# A nanobody at the surface of SecB

The target is the protein-export protein SecB from Rhodospirillaceae: MSQDTPAAGADRARPQAPLMISHQYTKDLSFEAPNTPQIFTQFTKQPEISINVDVKVEPVQENVFEVILHFEVDSRIGDTVAFLVELKYAAVVSVHVPEEHVRPMLLIEVPHLLFPYARNILSDTTRDAGFPPLMLQPLDFAAMYRNRFQAAQAQGPEDAPPVGHA

The starting binder is a nanobody (VHH): QVQLVESGGGLVQAGGSLRLSCAASGSIESYGIMGWYRQAPGKQRELVATIITPSLTNYADSVKGRFTISRDNAKNTVYLQMNSLKPEDTAVYYCRHENLGLRNFADYWGQGTQVTVSS

Structure prediction before any mutation:
């Protein structure tokens, strides 16, 4: 009711919001438990969980990107695989910020927004598959971004870009 | 691995123009930011221009209005059109591709192409 009172409609040309999410979805989800049912007899030992996380970005159109939060999870008891799960959780976003702010928007802010949903999917998938639910701790995407910048500078010592990795 | 190969450098008189090109020699696995950096003798390497998409570009103040960056995604090639060149533009120009993934932290750099602007 109150929103229909003021402006000349919702479709303003400019300025756009700095970040808008138009779609949010599971792009890929797979689960394997190759050593069932025998693996269940080994759950007196605590499993070792290895988690690889990446953020990938694909252009869709001008100022519009697909941001993909990609998890690869490997759970083992000793040398024996308990389960493997891969999740690609994605969003289509439009960005309207200066170029130097686009990378942190796509690699920090969007992954931060997507993470709770991906965490829940991983928890539900592992629980429904008969395993203790996988409960990821919060990830510090800003720190992961900064570590990438730090490693890139070490690779090229004479290479100290004036603006660094944004 | 992927190597970036620059071309188009050379000697030019002040006020002249050059067009630099940079092409990838292999497959680049992820989309990235492409850019040009330069290093003059005795100075640190500095940003010249970057491009994500044609409307998402950034330029160093010293080159705004004179240089134009563009890219051809089908060819994995980035270009730098340099107009109204000045002696202070003399440097080795390096191409860069910076992946937009967090897990892959390695950037790709070219070997550089010399640009010399005579007064």
């Amino acid at each position: 009711m109150s929103q229909d009172t003021p402006a000349a409609g919702a479709d303003r040309a400019r300025p756009q919001a700095p970040l808008m999410i138009s779609h949010q979805y599971t792009k890929d989800l797979s689960f394997e438990a190759p050593n069932t049912p025998q693996i269940f007899t080994q759950f007196t030992k605590q499993p070792e969980i290895s988690i690889n996380v990446d953020v990938k970005v694909e252009p869709v159109q001008e100022n519009v990107f697909e941001v993909i939060l990609h998890f690869e999870v490997d759970s083992r008891i000793g040398d024996t695989v308990a389960f493997l799960v891969e999740l690609k959780y994605a969003a289509v976003v439009s960005v309207h910020v200066p170029e130097e702010h686009v990378r942190p928007m796509l690699l920090i802010e969007v992954p931060h927004l997507l993470f709770p949903y991906a965490r829940n999917i991983l928890s539900d998938t592992t629980r429904d598959a008969g395993f203790p639910p996988l409960m990821l701790q919060p990830l510090d995407f800003a720190a992961m971004y900064r570590n990438r910048f730090q490693a890139a500078q070490a690779q090229g010592p004479e290479d100290a870009p004036p603006v660094g990795h944004a | 691995q992927v190597q970036l190969v620059e071309s188009g450098g050379g000697l030019v008189q002040a006020g002249g123009s050059l067009r630099l090109s940079c092409a990838a020699s292999g497959s680049i696995e992820s989309y990235g930011i492409m850019g040009w950096y330069r290093q003059a003798p005795g100075k640190q390497r500095e940003l010249v221009a970057t491009i994500i998409t044609p409307s998402l570009t950034n330029y160093a103040d010293s080159v705004k209005g004179r240089f134009t960056i563009s890219r051809d995604n089908a060819k994995n090639t980035v270009y730098l059109q340099m107009n109204s060149l000045k002696p202070e533009d003399t440097a080795v120009y390096y191409c860069r591709h910076e992946n937009l993934g967090l897990r892959n932290f390695a950037d790709y750099w070219g070997q550089g192409t010399q640009v010399t602007v005579s007064s």

The site spans a strand, a loop and neighboring helices. Initially, the binder's CDR3 lies along target strand residues D54 to V57 and reaches target M144, Y145 and R148. CDR2 meets target E62, N63, F65, E99 and V102, while CDR1 touches target P59 and R103.

All structures and binding outcomes here are computed rather than measured. Numbering is sequential along each chain, not by an antibody scheme, and residues belong to the binder unless marked as the target's. Each variant is built on the running best, initially the starting nanobody.

## The target's loop and strand

Applied to the running best, P54->K is predicted to disfavor binding. P54 in CDR2 only grazes target E62. Lysine might seem a good partner for that acid, but the variant cannot be placed reliably on the target. Proline may help by restraining the loop's shape.

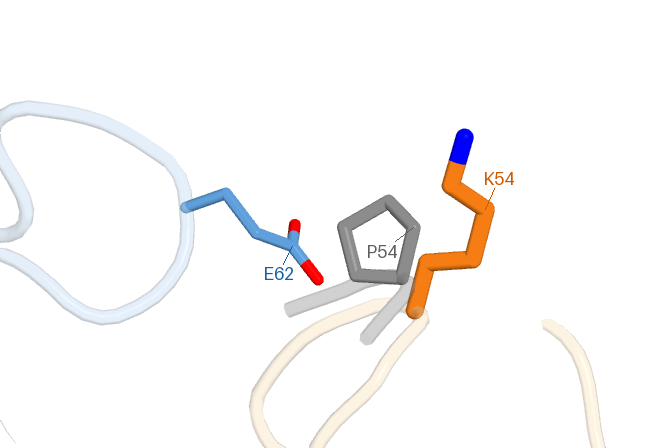
P54->K beside target E62, with the old side chain gray, the new one orange and target residues blue. These views use one predicted model apiece and draw its polar contacts as dashes; only those that persist from model to model count as bonds in the text.

The R103->Q variant is predicted to bind more strongly and becomes the running best. In CDR3, arginine contacts target D54 and forms a salt bridge with target E72. Glutamine gives these up and rests against target M144. The salt bridge appears dispensable, and a smaller, neutral side chain may fit better between strand and helix.

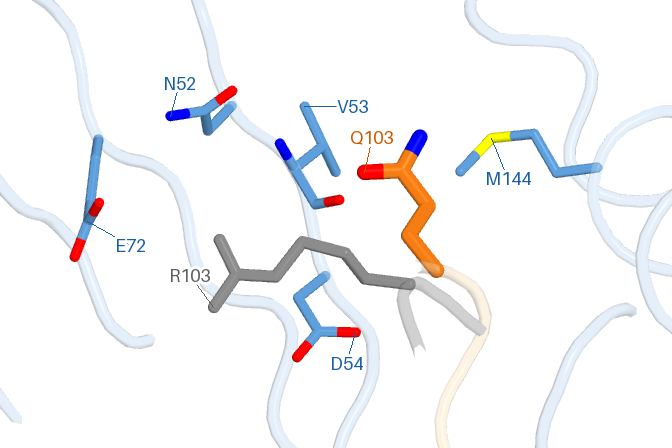
R103->Q with target D54, E72 and M144.

If Y31->F and G101->V go ahead, the running best is expected to be far outperformed as a binder, so both are kept. Without its hydroxyl, the CDR1 ring retains target P59 and also reaches target F65. Valine adds packing against target K56 while preserving the backbone hydrogen bond to target R148. Both plausibly improve nonpolar contact, though their shares cannot be separated.

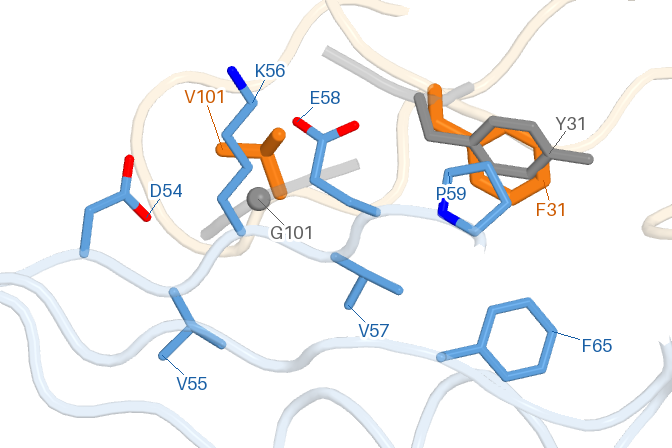
Y31->F and G101->V with target K56, P59 and F65.

## The helical face and the CDR2 turn

Applied together, T57->I, E98->Y and F105->L strongly disfavor predicted binding. T57 hardly meets the target, but E98 forms salt bridges with target R103 and R148, and F105 lies against target R148 and A152. No dependable complex emerges. Losing the acid or the ring beside these arginines could be responsible.

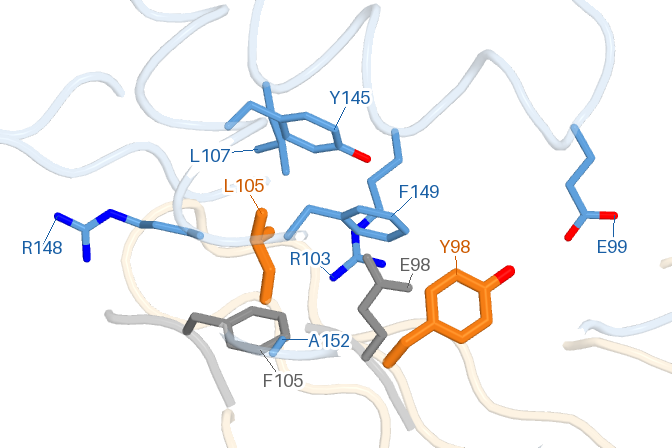
E98->Y and F105->L with target R103, R148 and A152.

The S55->F and V101->T variant is modelled to bind less strongly. Serine hydrogen-bonds to target E62 and N63, whereas phenylalanine merely leans on the glutamate, and T53 loses its bond there too. Threonine keeps valine's contact with target K56 but not the backbone bond to target R148. Lost hydrogen bonds at either place may explain the decline.

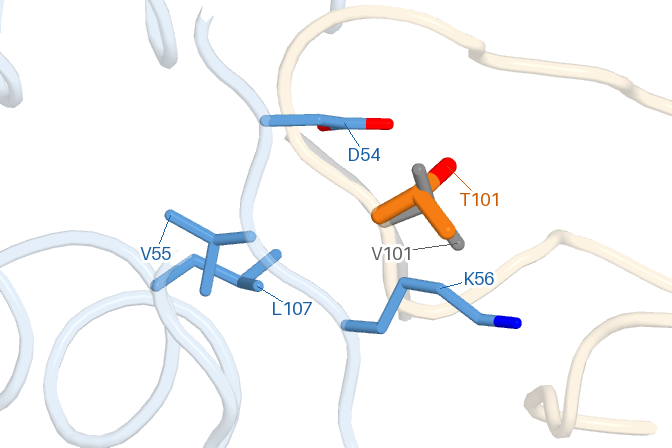
V101->T with target D54, V55 and K56.

If R96->I and L102->F go ahead, the running best remains by far the better predicted binder. Removing R96 should relieve repulsion from target R103, yet the variant finds no convincing placement. L102 pairs its backbone with target V55 and nestles among target L107, M144 and Y145, where a rigid ring may be too bulky.

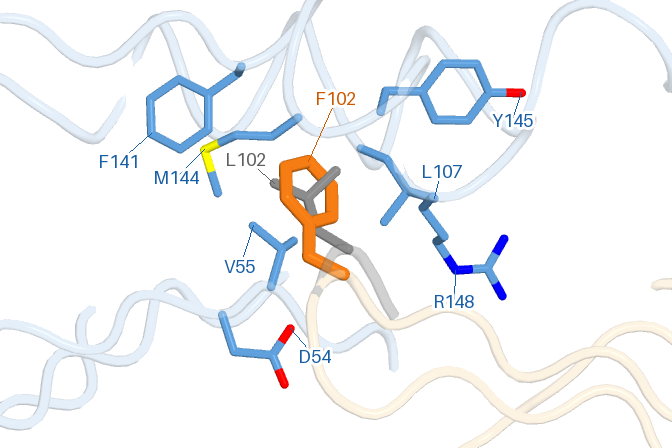
L102->F among target V55, L107, M144 and Y145.

Applied to the running best, P54->E and L56->T are computed to disfavor binding. Glutamate loosens proline's contact with target E62 and brings like charges near each other. Threonine hydrogen-bonds to target N63 but abandons leucine's packing against target F65 and V102, perhaps a poor exchange on this hydrophobic patch.

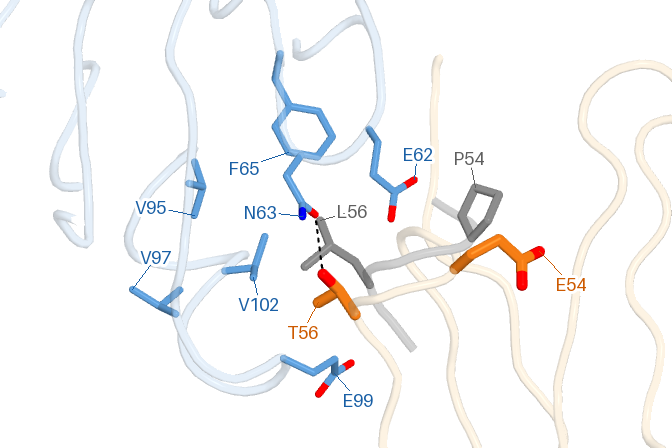
P54->E and L56->T with target E62, N63, F65 and V102.

## The patch around target P59 and F65

The F31->L, T57->R and N104->S variant is predicted to bind much less strongly. Leucine loses the ring's hold on target P59 and F65. Position 57 stays peripheral, and serine preserves asparagine's hydrogen bonds to target D54. The missing ring is therefore the likeliest cause, although it is not tested alone.

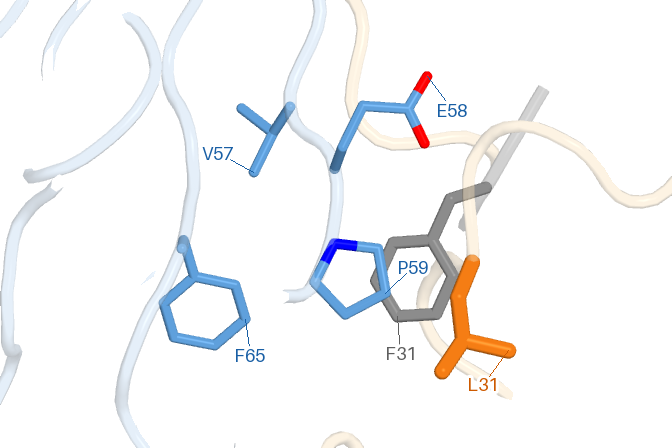
F31->L with target P59 and F65.

If F31->M and I52->Y go ahead, the running best is expected to remain much the better binder. Flexible methionine makes no lasting contact in place of the ring. Tyrosine gains hydrogen bonds to target E99 and R103 but loses isoleucine's contact with target F65. T50 and T53 also lose hydrogen bonds, suggesting that the larger residue displaces CDR2.

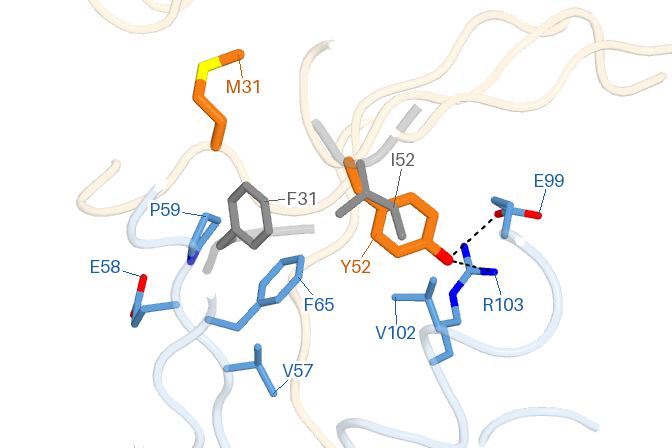
F31->M and I52->Y with target P59, F65, E99 and R103.

## The tips of CDR2 and CDR3

Applied together, P54->S, L102->G and Q103->E sharply disfavor modelled binding. The original residues touch target E62, the hydrophobic pocket beside target V55, and target D54, respectively. The variant's placement is uncertain. Glycine would empty the pocket and glutamate could repel target D54, while serine might loosen CDR2.

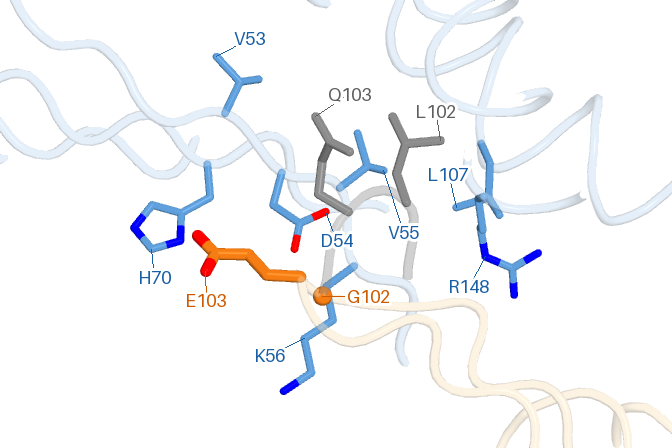
L102->G and Q103->E, laid onto the earlier design's pose, with target D54, V55, L107 and R148.

The S55->W variant is predicted to bind far less strongly. Tryptophan rests on target E62 but forfeits serine's hydrogen bonds to target E62 and N63, and F31, T53 and L56 also lose contacts. This single swap suggests that a small polar residue here helps seat its neighbors.

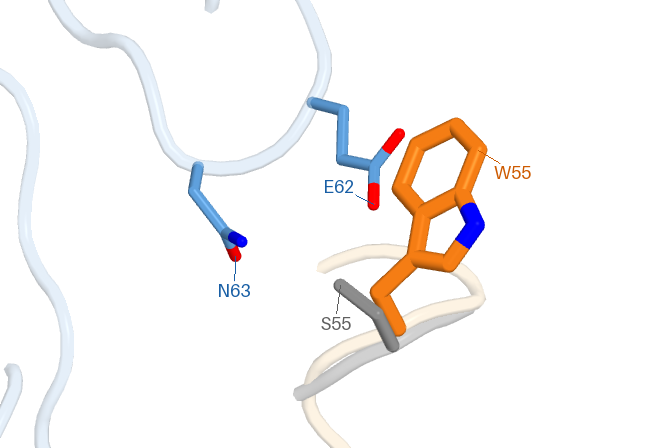
S55->W beside target E62 and N63.

If N99->T, L100->M and F105->Y go ahead, the running best is outperformed in predicted binding, and all three are carried forward. Methionine keeps leucine's backbone pairing and packing with target V57 and also reaches target R103. Tyrosine extends the ring's contacts from target R148 and A152 to target F149. Threonine loses a backbone bond to target R148, and E98 and V101 lose polar links to that arginine too. Broader packing may outweigh these losses.

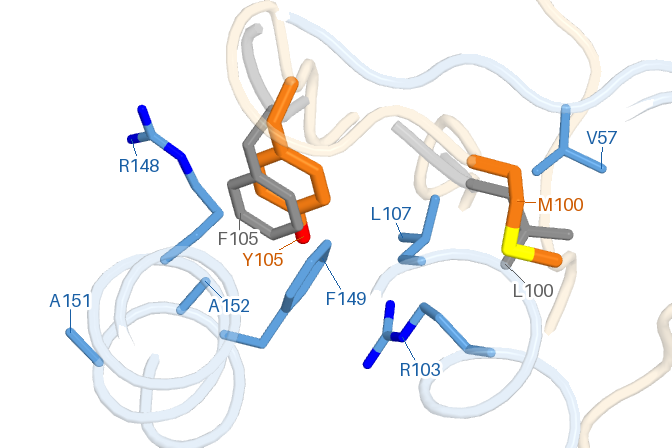
L100->M and F105->Y with target V57, R103, R148 and F149.

Applied to the new running best, I33->V and S55->T are expected to disfavor binding. The shorter valine no longer reaches target R103. Threonine keeps serine's hydrogen bonds to target E62 but drops the one to target N63. Either conservative change could account for the result.

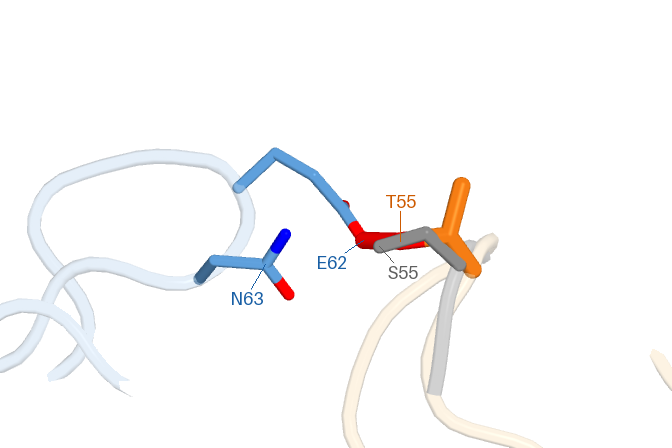
S55->T beside target E62 and N63.

## CDR3 between strand and helix, and its flanks

The I51->D, V101->L and Y105->W variant is computed to bind much less strongly. Leucine still meets target K56, but tryptophan retains only target R148, losing target F149 and A152. I51 scarcely contacts the target, so a charge there may instead disturb the nanobody's own packing. Consistent with this, T53 and S55 lose hydrogen bonds to target E62.

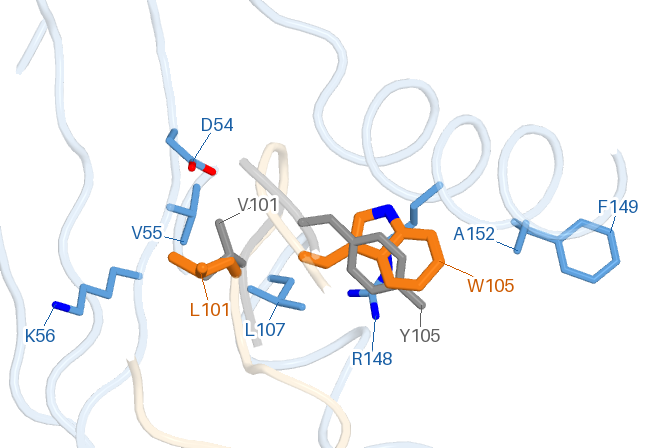
V101->L and Y105->W with target K56, R148, F149 and A152.

If N58->E, L102->M and D107->E go ahead, the running best stays far ahead in predicted binding. No trustworthy arrangement is available to explain why. N58 lies against target E99, where a new acid could be repelled, and methionine may fit leucine's pocket poorly. D107 only brushes target A152.

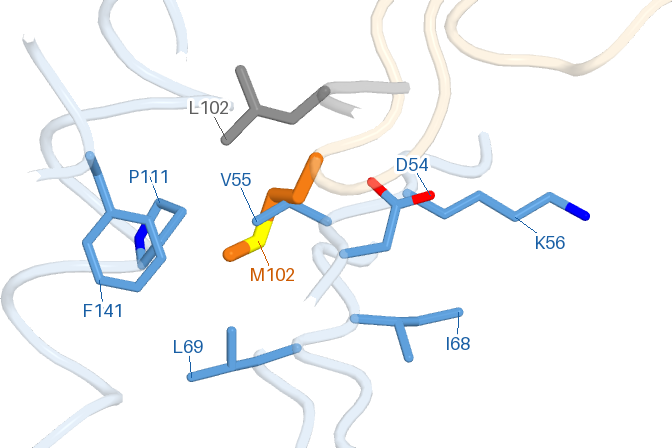
L102->M, laid onto the earlier design's pose, with target D54, V55 and F141.

Applied to the running best, S30->D and Q103->L are predicted to be binding-neutral and are not kept. Aspartate turns a marginal contact with target K56 into a salt bridge. Leucine preserves glutamine's backbone bonds to target D54 and R148 and its packing against target M144, which suggests that the side-chain amide is not essential.

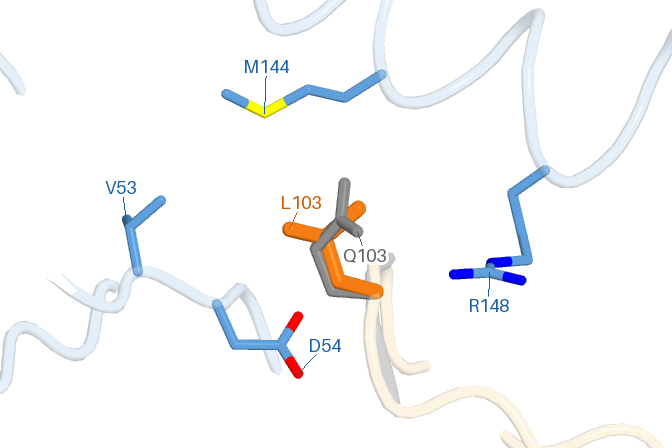
Q103->L with target D54, M144 and R148.

The F31->Y and Y105->L variant is expected to bind far less strongly. Tyrosine at 31 still touches target P59 and F65. Leucine at 105 trades target A152 for target R103 and Y145, while Q103 leaves target M144 and N104 loses its backbone bond to target D54. CDR3 may shift, but the contacts do not readily explain so large a drop.

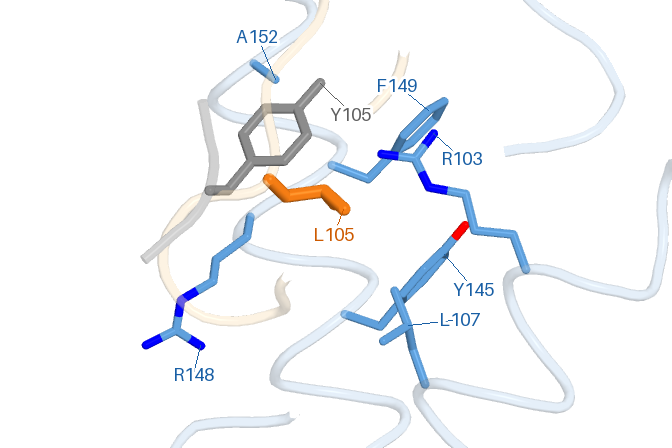
Y105->L with target R103, Y145, R148, F149 and A152.

If F31->Y and M100->L go ahead, the running best remains much the stronger binder in the models. F31 covers target P59 and F65, and M100 spans target V57 and R103. Restoring both starting residues leaves no reliable complex, so the loss cannot be traced to particular contacts.

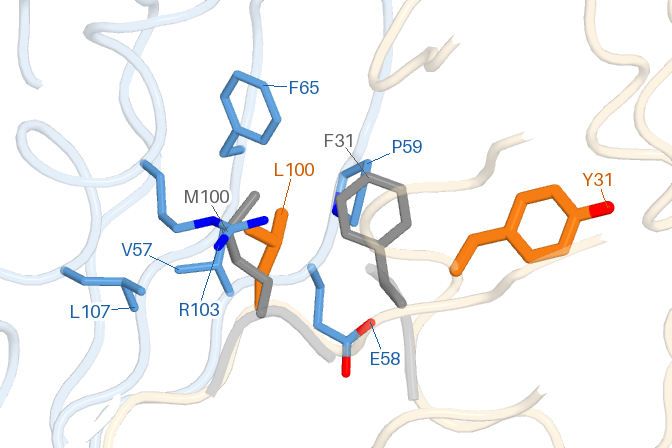
F31->Y and M100->L with target V57, P59, F65 and R103.

## The whole interface

The overall best carries Y31->F, N99->T, L100->M, G101->V, R103->Q and F105->Y. Its interface is modelled with confidence, and it is predicted to bind far better than the starting nanobody.

Its sequence is: QVQLVESGGGLVQAGGSLRLSCAASGSIESFGIMGWYRQAPGKQRELVATIITPSLTNYADSVKGRFTISRDNAKNTVYLQMNSLKPEDTAVYYCRHETMVLQNYADYWGQGTQVTVSS

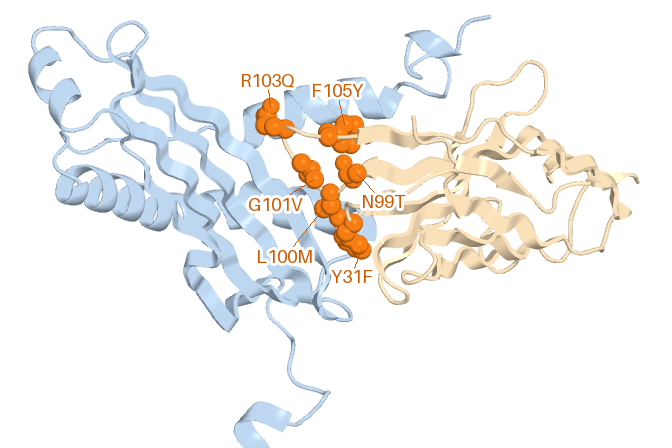
The final complex, with the target pale blue, the binder pale orange and side chains that differ from the start as orange spheres.

The predictions favor a CDR3 whose backbone pairs with target V55 and V57 while its side chains pack on either side. The preferred set is methionine at 100, valine at 101, leucine in the pocket at 102, an uncharged residue at 103 and tyrosine at 105, with E98 facing target R103. They also favor phenylalanine at 31 and aliphatic residues at 52 and 56 around target F65. At the target's E62 and N63 loop, they prefer proline at 54 and a small, hydrogen-bonding serine at 55.

The clearest things to avoid are bulk at 55, lysine at 54 and arginine at 103. Combined swaps argue, less directly, against replacing F31 or L102, placing leucine or tryptophan at 105, and adding acids beside target D54, E62 or E99.